# Design review: a minibinder for a gluconate 2-dehydrogenase subunit 3 family protein

The target is a bacterial protein of the gluconate 2-dehydrogenase subunit 3 family, and the sequence used may be a single domain of it.

Target sequence: MQRVFCAVVTTVVPEAAQLDAAGWTDLERIVERALADRPTSLRRGLKLFLRLIDLIAVARYARRFSALDAARRARLLAYIERAPLLLMRRGLWGLRTLAFMGYYGRPTAAREIGYRADPRGWDVRR

Starting binder: SEELKREFDEVLREFREALRRKRAGEASPEEQEELPRLYQKLMALARKLFDNVLDQFFFFPPSHHQ

The site is mostly helical. Target W93, F100, M101, Y104 and I113 form a largely hydrophobic stretch, with target Y115 at one end and a leucine-rich patch, including target L42, L87 and L98, toward the other. Target E15, R38, R90 and R96 add charge.

The 66-residue binder lays two helices across this site and ends in a loop. Its starting sequence is the first baseline, the best design so far against which a mutant is judged. All structures and binding outcomes here are computed predictions, not measurements. Residues belong to the binder unless marked as the target's.

## 1. F50N and L54F

The thing to know about F50N with L54F is that the pair strengthens the predicted interaction. On helix 2, F50 lies against target A34, R38, L98 and M101. The smaller N50 stays against target M101 and hydrogen bonds to target T97 and the backbone of target G94. One turn along, L54 touches only target L42, whereas F54 also reaches target L35, L46, G94 and L98.

The ring seems well placed among the leucines, while the asparagine satisfies nearby polar groups, but this mutant cannot separate their effects. Both mutations enter the baseline.

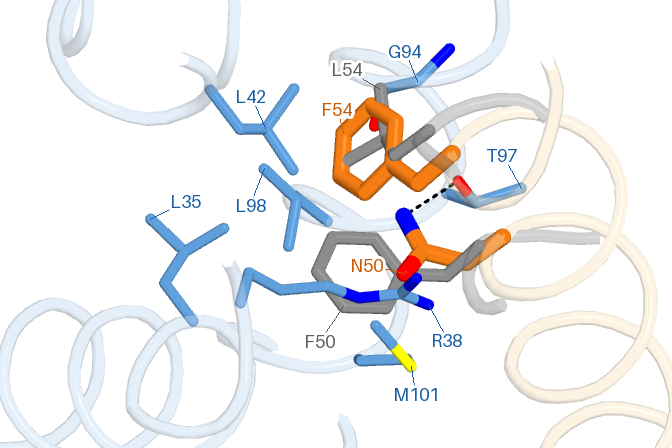
F50N and L54F beside target L35, R38, L42, G94, T97, L98 and M101, with old side chains gray, new ones orange and target residues blue. The close-ups each come from a single predicted structure, whose polar contacts are dashed; some don't hold up in repeat predictions, and the text doesn't count them.

## 2. R16Y and Q56E

Benchmarked against the baseline, the R16Y and Q56E mutant ranks about equally for predicted binding. On helix 1, R16 hydrogen bonds to the backbone of target V12. Y16 instead hydrogen bonds to target E15 and rests against target F100. At the end of helix 2, E56 forms a salt bridge with target R90, which Q56 already engages. These may be roughly even trades, and neither is kept.

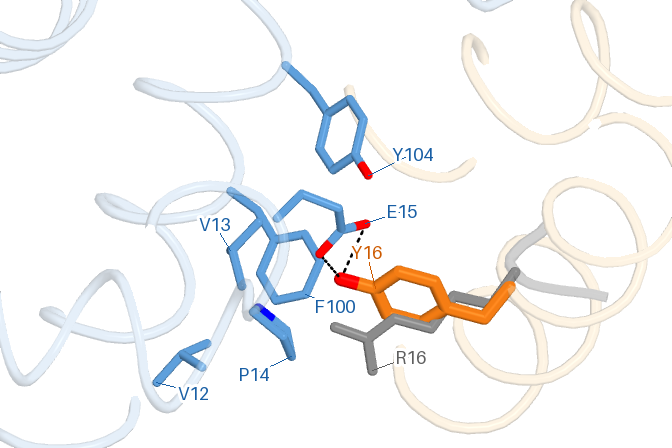
R16Y near target V12, E15, F100 and Y104.

## 3. L12Q and F15S

If L12Q and F15S are introduced, binding is predicted to suffer. On helix 1, Q12 preserves the leucine's contact with target F100 and adds a hydrogen bond to target R96. S15 gives up the phenylalanine's packing against target Y104 and I113, and K22 and Y39 lose hydrogen bonds to the target backbone. Removing the ring is the likelier cause, though the pairing leaves that open. The baseline stands.

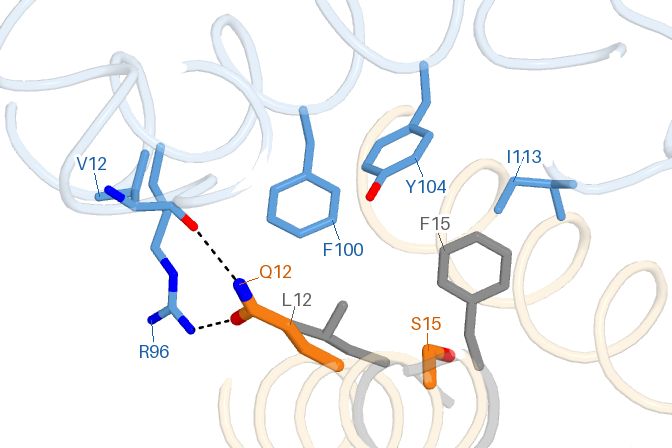
L12Q and F15S with target R96, F100, Y104 and I113.

## 4. R47G and F57Y

R47G with F57Y leaves the modelled interaction essentially alone. R47, on helix 2, only grazes target M101 and V124, so glycine has little contact to remove. In the loop, F57 leans on target R90, while Y57 finds no lasting partner. Neither original side chain appears essential in this baseline, and neither mutation is adopted.

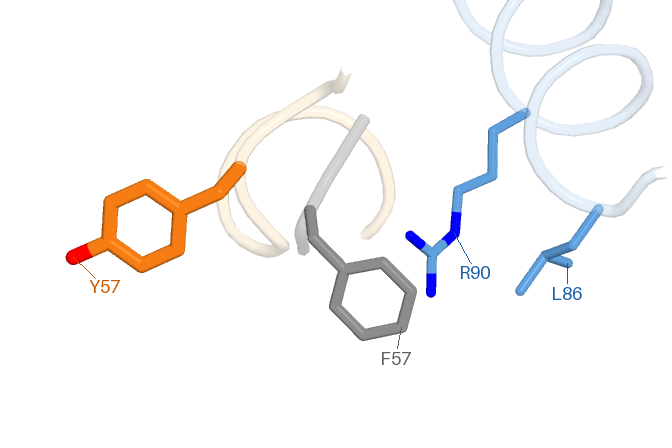
F57Y near target L86 and R90.

## 5. F59G

Set against the baseline, F59G ranks about the same for predicted binding. This loop position makes no consistent target contact as either phenylalanine or glycine, which probably explains why a whole ring can go at no clear cost. F59 stays.

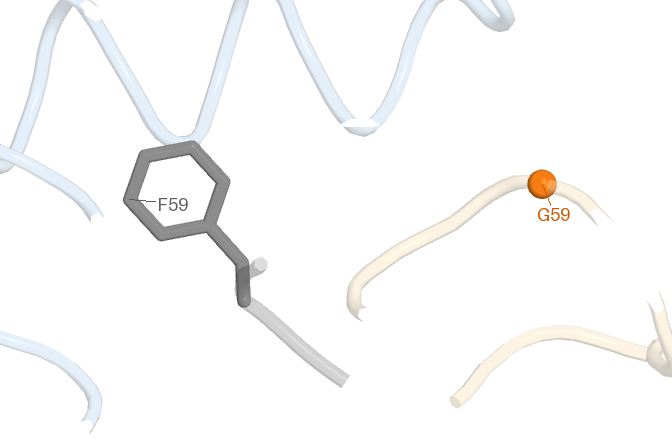
F59G, with the old binder laid onto the new pose and no target residue close enough to draw.

## 6. L12M and R23H

With L12M and R23H in helix 1, the predicted verdict is no real change. Methionine, also hydrophobic, covers target F100 as leucine does. H23 loses the arginine's salt bridge to target E112, while R16 picks up one to target E15, possibly compensating. Neither mutation is carried forward.

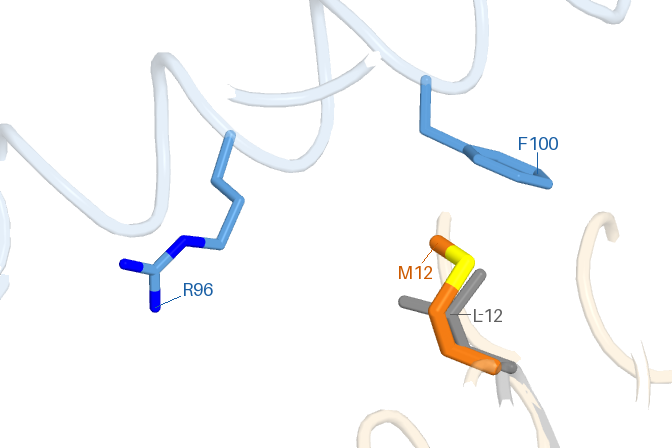
L12M beside target R96 and F100.

## 7. F54I

The thing to know about F54I is that it weakens the predicted interaction. F54 spans target L35, L42, L46, G94 and L98, but I54 reaches only target R38 and L42. N50 gains contact with target L98 without making up the difference. Hydrophobicity alone seems insufficient here: the leucine patch appears to need the ring's reach and breadth. F54 remains.

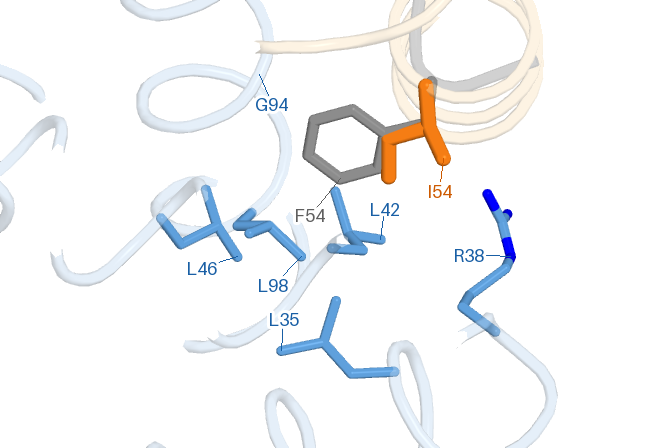
F54I among target L35, R38, L42, L46, G94 and L98.

## 8. P36V

Benchmarked against the baseline, P36V ranks higher for predicted binding. Both residues sit against target Y115, so the direct contact does not explain the gain. Elsewhere, Q32 gains a hydrogen bond to the backbone of target I113 as K22 loses one to the backbone of target E112. Valine restores the backbone NH that proline lacks, which may let helix 2 settle more favorably. P36V joins the baseline.

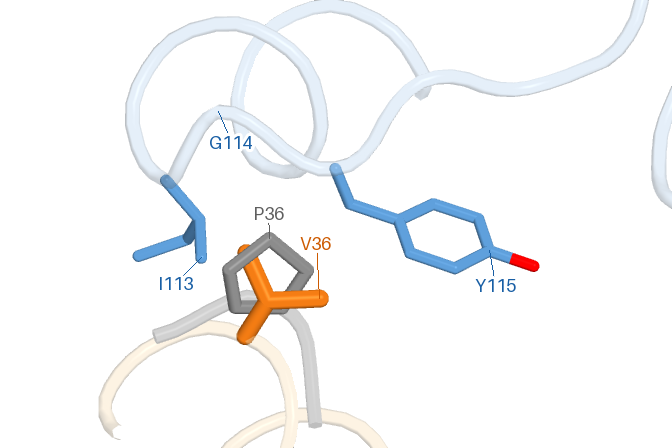
P36V beside target I113, G114 and Y115.

## 9. K5Y and Q66V

If K5Y and Q66V are introduced, the computed verdict for binding is impairment. K5, early in helix 1, lies against target W93. Y5 keeps that contact and adds hydrogen bonds to target E81 and R96, but F8 comes off target W93 and Q56 lets go of target R90. Terminal position 66 has no stable contact either way. The bulky tyrosine may gain its bonds at the expense of existing packing, although it is not tested alone. Both mutations are dropped.

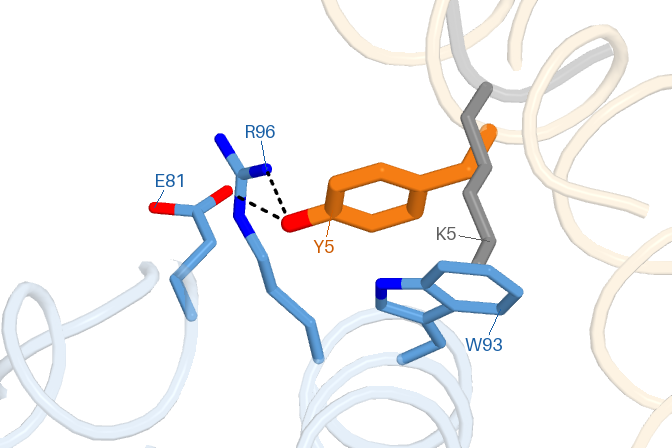
K5Y with target E81, W93 and R96.

## 10. F58M

F58M leaves the predicted interaction much as it is. In the loop, F58 contacts target L42, L87 and G91, while M58 merely brushes target L87. Q56 gains a backbone hydrogen bond to target R90. Either that offsets the loss or the ring contributes less than its contacts suggest. The baseline keeps F58.

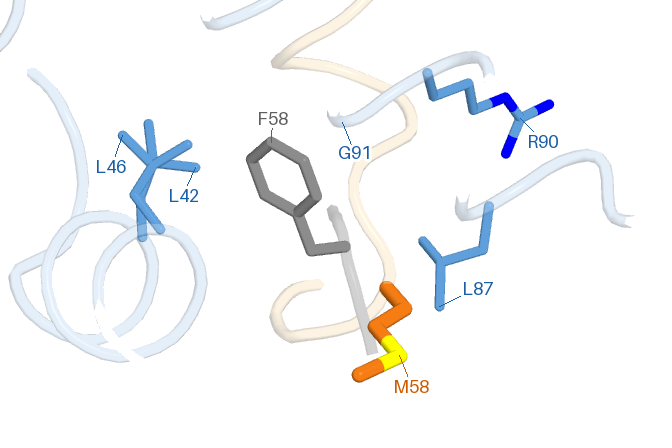
F58M near target L42, L87, R90 and G91.

## 11. K5Y and V53D

Compared with the baseline, the K5Y and V53D mutant ranks far lower for predicted binding. Y5 again adds a hydrogen bond to target R96, and F8 again loses target W93, this time along with target R96. On helix 2, V53 rests against target R90, but D53 holds no contact despite its complementary charge.

The drop is larger than in mutant 9, suggesting an added penalty from aspartate, perhaps for placing charge beside a hydrophobic surface. Neither mutation is kept.

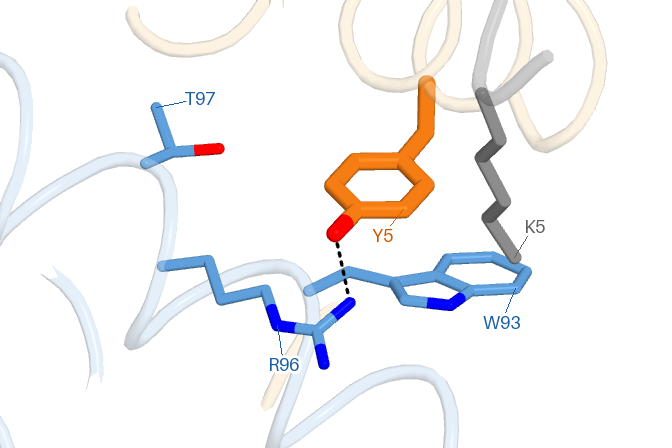
K5Y beside target W93, R96 and T97.

## 12. L42I

If L42I is introduced, binding is expected to stay about level. Both isomers meet target F100 from helix 2, so this contact appears tolerant of altered branching. New packing of F15 against target F100 and L19 against target Y104 brings no clear benefit. The baseline is unchanged.

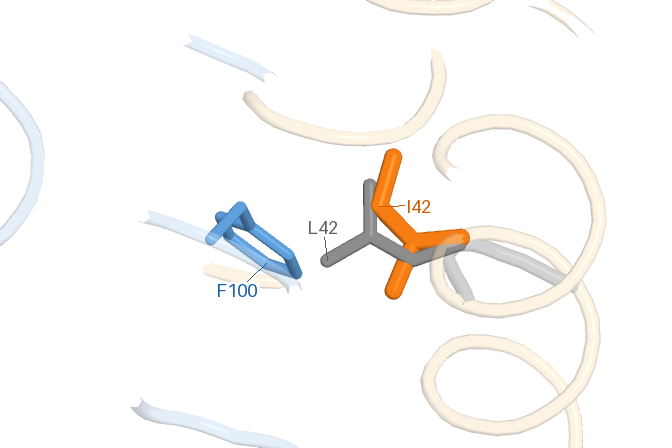
L42I beside target F100.

## 13. P62T

The thing to know about P62T is that it makes little difference to the modelled interaction. Neither residue holds a target contact from this far along the loop, which may be why the swap matters so little, even though F58 gains contact with target G45. P62 is retained.

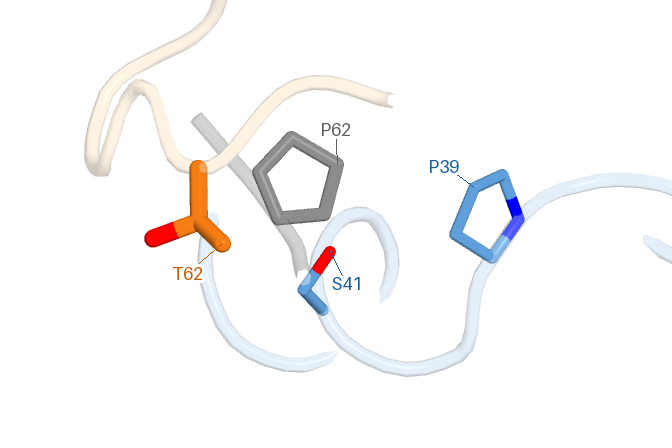
P62T with target P39 and S41.

## 14. F15I

Benchmarked against the baseline, F15I ranks lower for predicted binding. F15 bridges target Y104 and I113, whereas I15 only skims target Y104. New hydrogen bonds from K22 to the backbone of target E112 and I113 do not rescue it. Together with the serine in mutant 3, this suggests that position 15 needs a large ring to reach both partners. F15 stays.

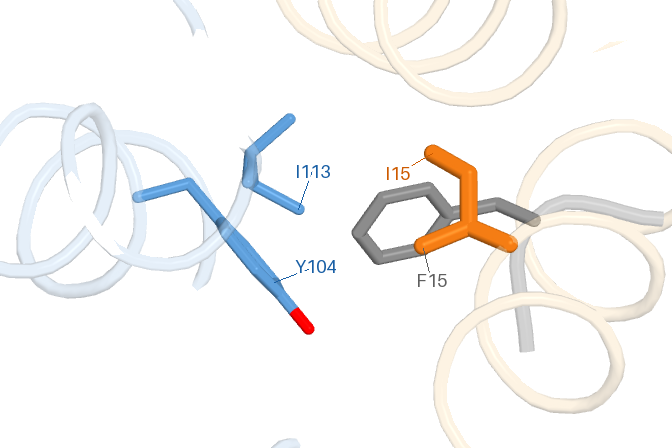
F15I beside target Y104 and I113.

## 15. L12Q and F58W

With L12Q and F58W, the predicted verdict is no appreciable change. Q12 again keeps contact with target F100 and hydrogen bonds to target R96. W58 retains target L42 and G91 but exchanges target L87 for target G45 and L46. Unless the two effects cancel, glutamine is tolerated at position 12, which further implicates F15S in mutant 3. Neither mutation is adopted.

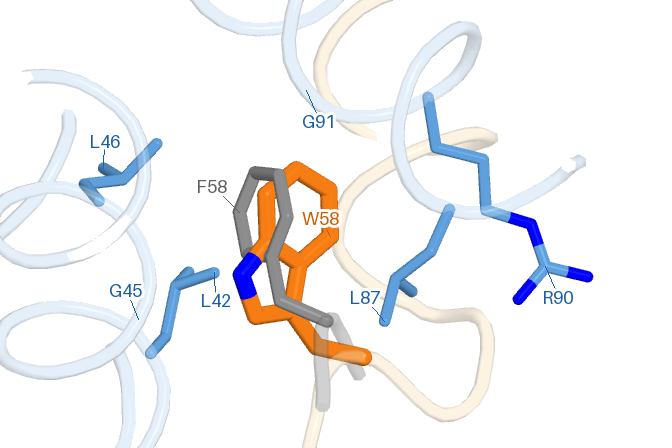
F58W among target L42, G45, L46, L87 and G91.

## 16. K5V and M43Q

K5V with M43Q greatly weakens the predicted interaction. V5 still touches target W93, but F8 loses that residue, and L49 loses both target W93 and T97. In the middle of helix 2, M43 packs against target Y104, which the polar Q43 hardly reaches.

An amide probably suits this aromatic surface poorly, and a short, branched valine may disturb the packing around target W93. The blame cannot be divided, and both mutations are discarded.

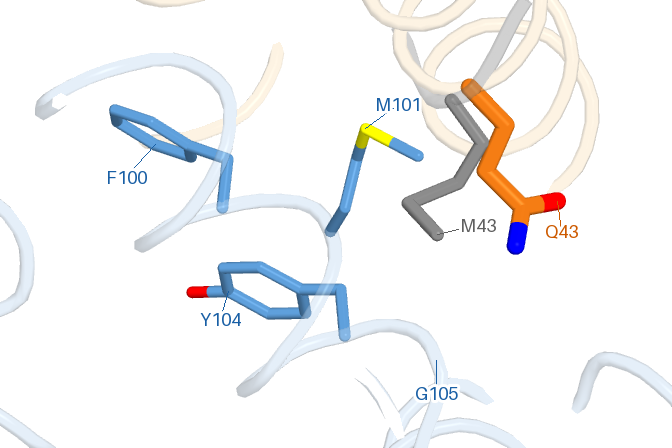
M43Q near target F100, M101, Y104 and G105.

## 17. Y39I and F54E

Against the baseline, the Y39I and F54E mutant ranks far lower for predicted binding. Y39, on helix 2, nestles among target Y104, A110, I113 and Y115 and hydrogen bonds to the backbone of target Y104. I39 keeps only the packing against target Y104. E54 has just a glancing contact with target L42, as might be expected of a carboxylate facing leucines.

Helix 2 thus loses aromatic packing at both ends of the site, though each mutation's share is unknown. The baseline stands.

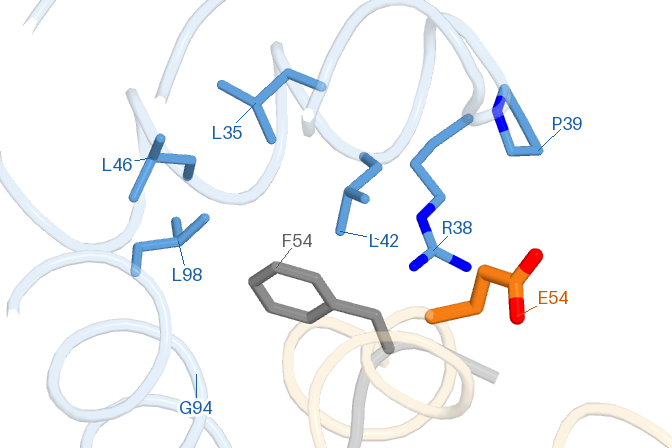
F54E with target L35, R38, L42, L46, G94 and L98.

## 18. F59L and Q66S

If F59L and Q66S are introduced, predicted binding stays about the same. In the current baseline, F59 does contact target G45, F49 and L87, and L59 gives that up. Position 66 remains unengaged. As in mutant 5, the ring at 59 seems dispensable, perhaps because the loop is only loosely positioned. Neither mutation is kept.

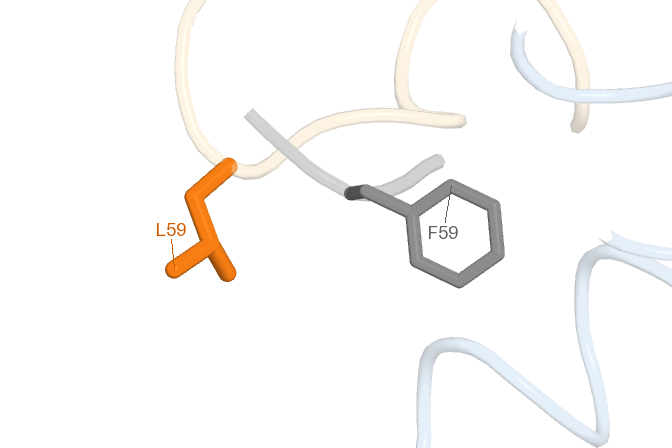
F59L, with the old binder overlaid on the new pose and no target residue near enough to show.

## 19. R16Y and L42V

The thing to know about R16Y with L42V is that the pair strengthens the predicted interaction. Y16 trades the arginine's hydrogen bond to the backbone of target V12 for one to target E15, and lies against target E15, F100 and Y104. V42 keeps the leucine's contact with target F100. F15 and M43 also gain target F100 and L19 gains target Y104, while F8 loses target R96 and F100.

R16Y makes little difference alongside Q56E in an earlier baseline, and L42V is never tested alone, so neither earns sole credit. The smaller valine may leave room for the helices to repack around target F100. Both mutations are carried forward.

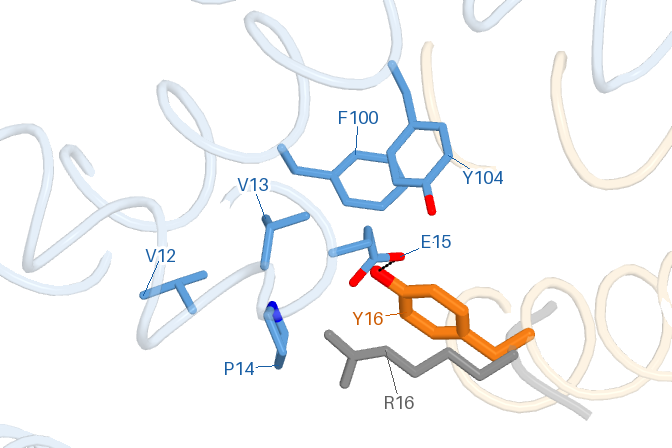
R16Y beside target V12, E15, F100 and Y104.

## The resulting design

Mutant 19 is the best design overall, carrying R16Y, P36V, L42V, F50N and L54F. It ranks far above the start for predicted binding, and its interface is modelled with confidence.

Final sequence: SEELKREFDEVLREFYEALRRKRAGEASPEEQEELVRLYQKVMALARKLNDNVFDQFFFFPPSHHQ

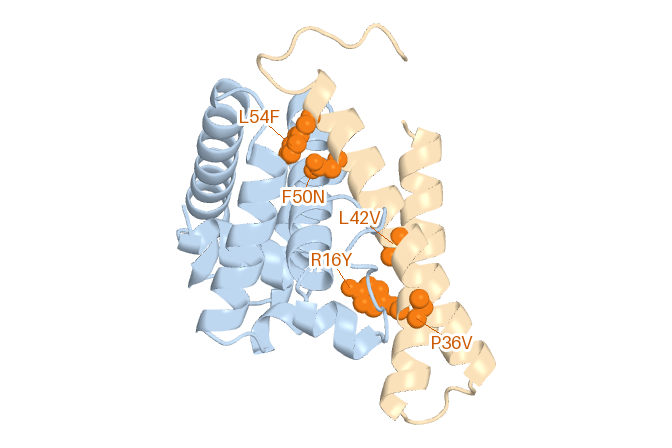
The whole final complex, with the target pale blue, the binder pale orange and side chains that differ from the start as orange spheres.

## What this target wants from a binder

The predictions favor large aromatic side chains that span neighboring hydrophobic residues. The clearest cases are F54 in the target's leucine patch and F15 across target Y104 and I113, since isoleucine alone at either position lowers predicted binding. Y39, which combines packing with a hydrogen bond to the target backbone, and the nonpolar M43 also appear to carry the interface, though that evidence comes from paired mutations.

Around this core, the predictions favor valine over proline at 36. They also favor N50, bonding to target G94 and T97, in combination with F54, and Y16, bonding to target E15, in combination with the small hydrophobic V42. Position 12 accepts methionine or glutamine, and the loop substitutions tried at 57, 58, 59 and 62 barely move predicted binding.

The predictions argue against shrinking the aromatic anchors and, less certainly, against acidic residues at 53 or 54 and a polar one at 43. K5 is best left in place: every mutant that replaces it, always with a second mutation, separates F8 from target W93 and is predicted to bind less well, even when it adds hydrogen bonds.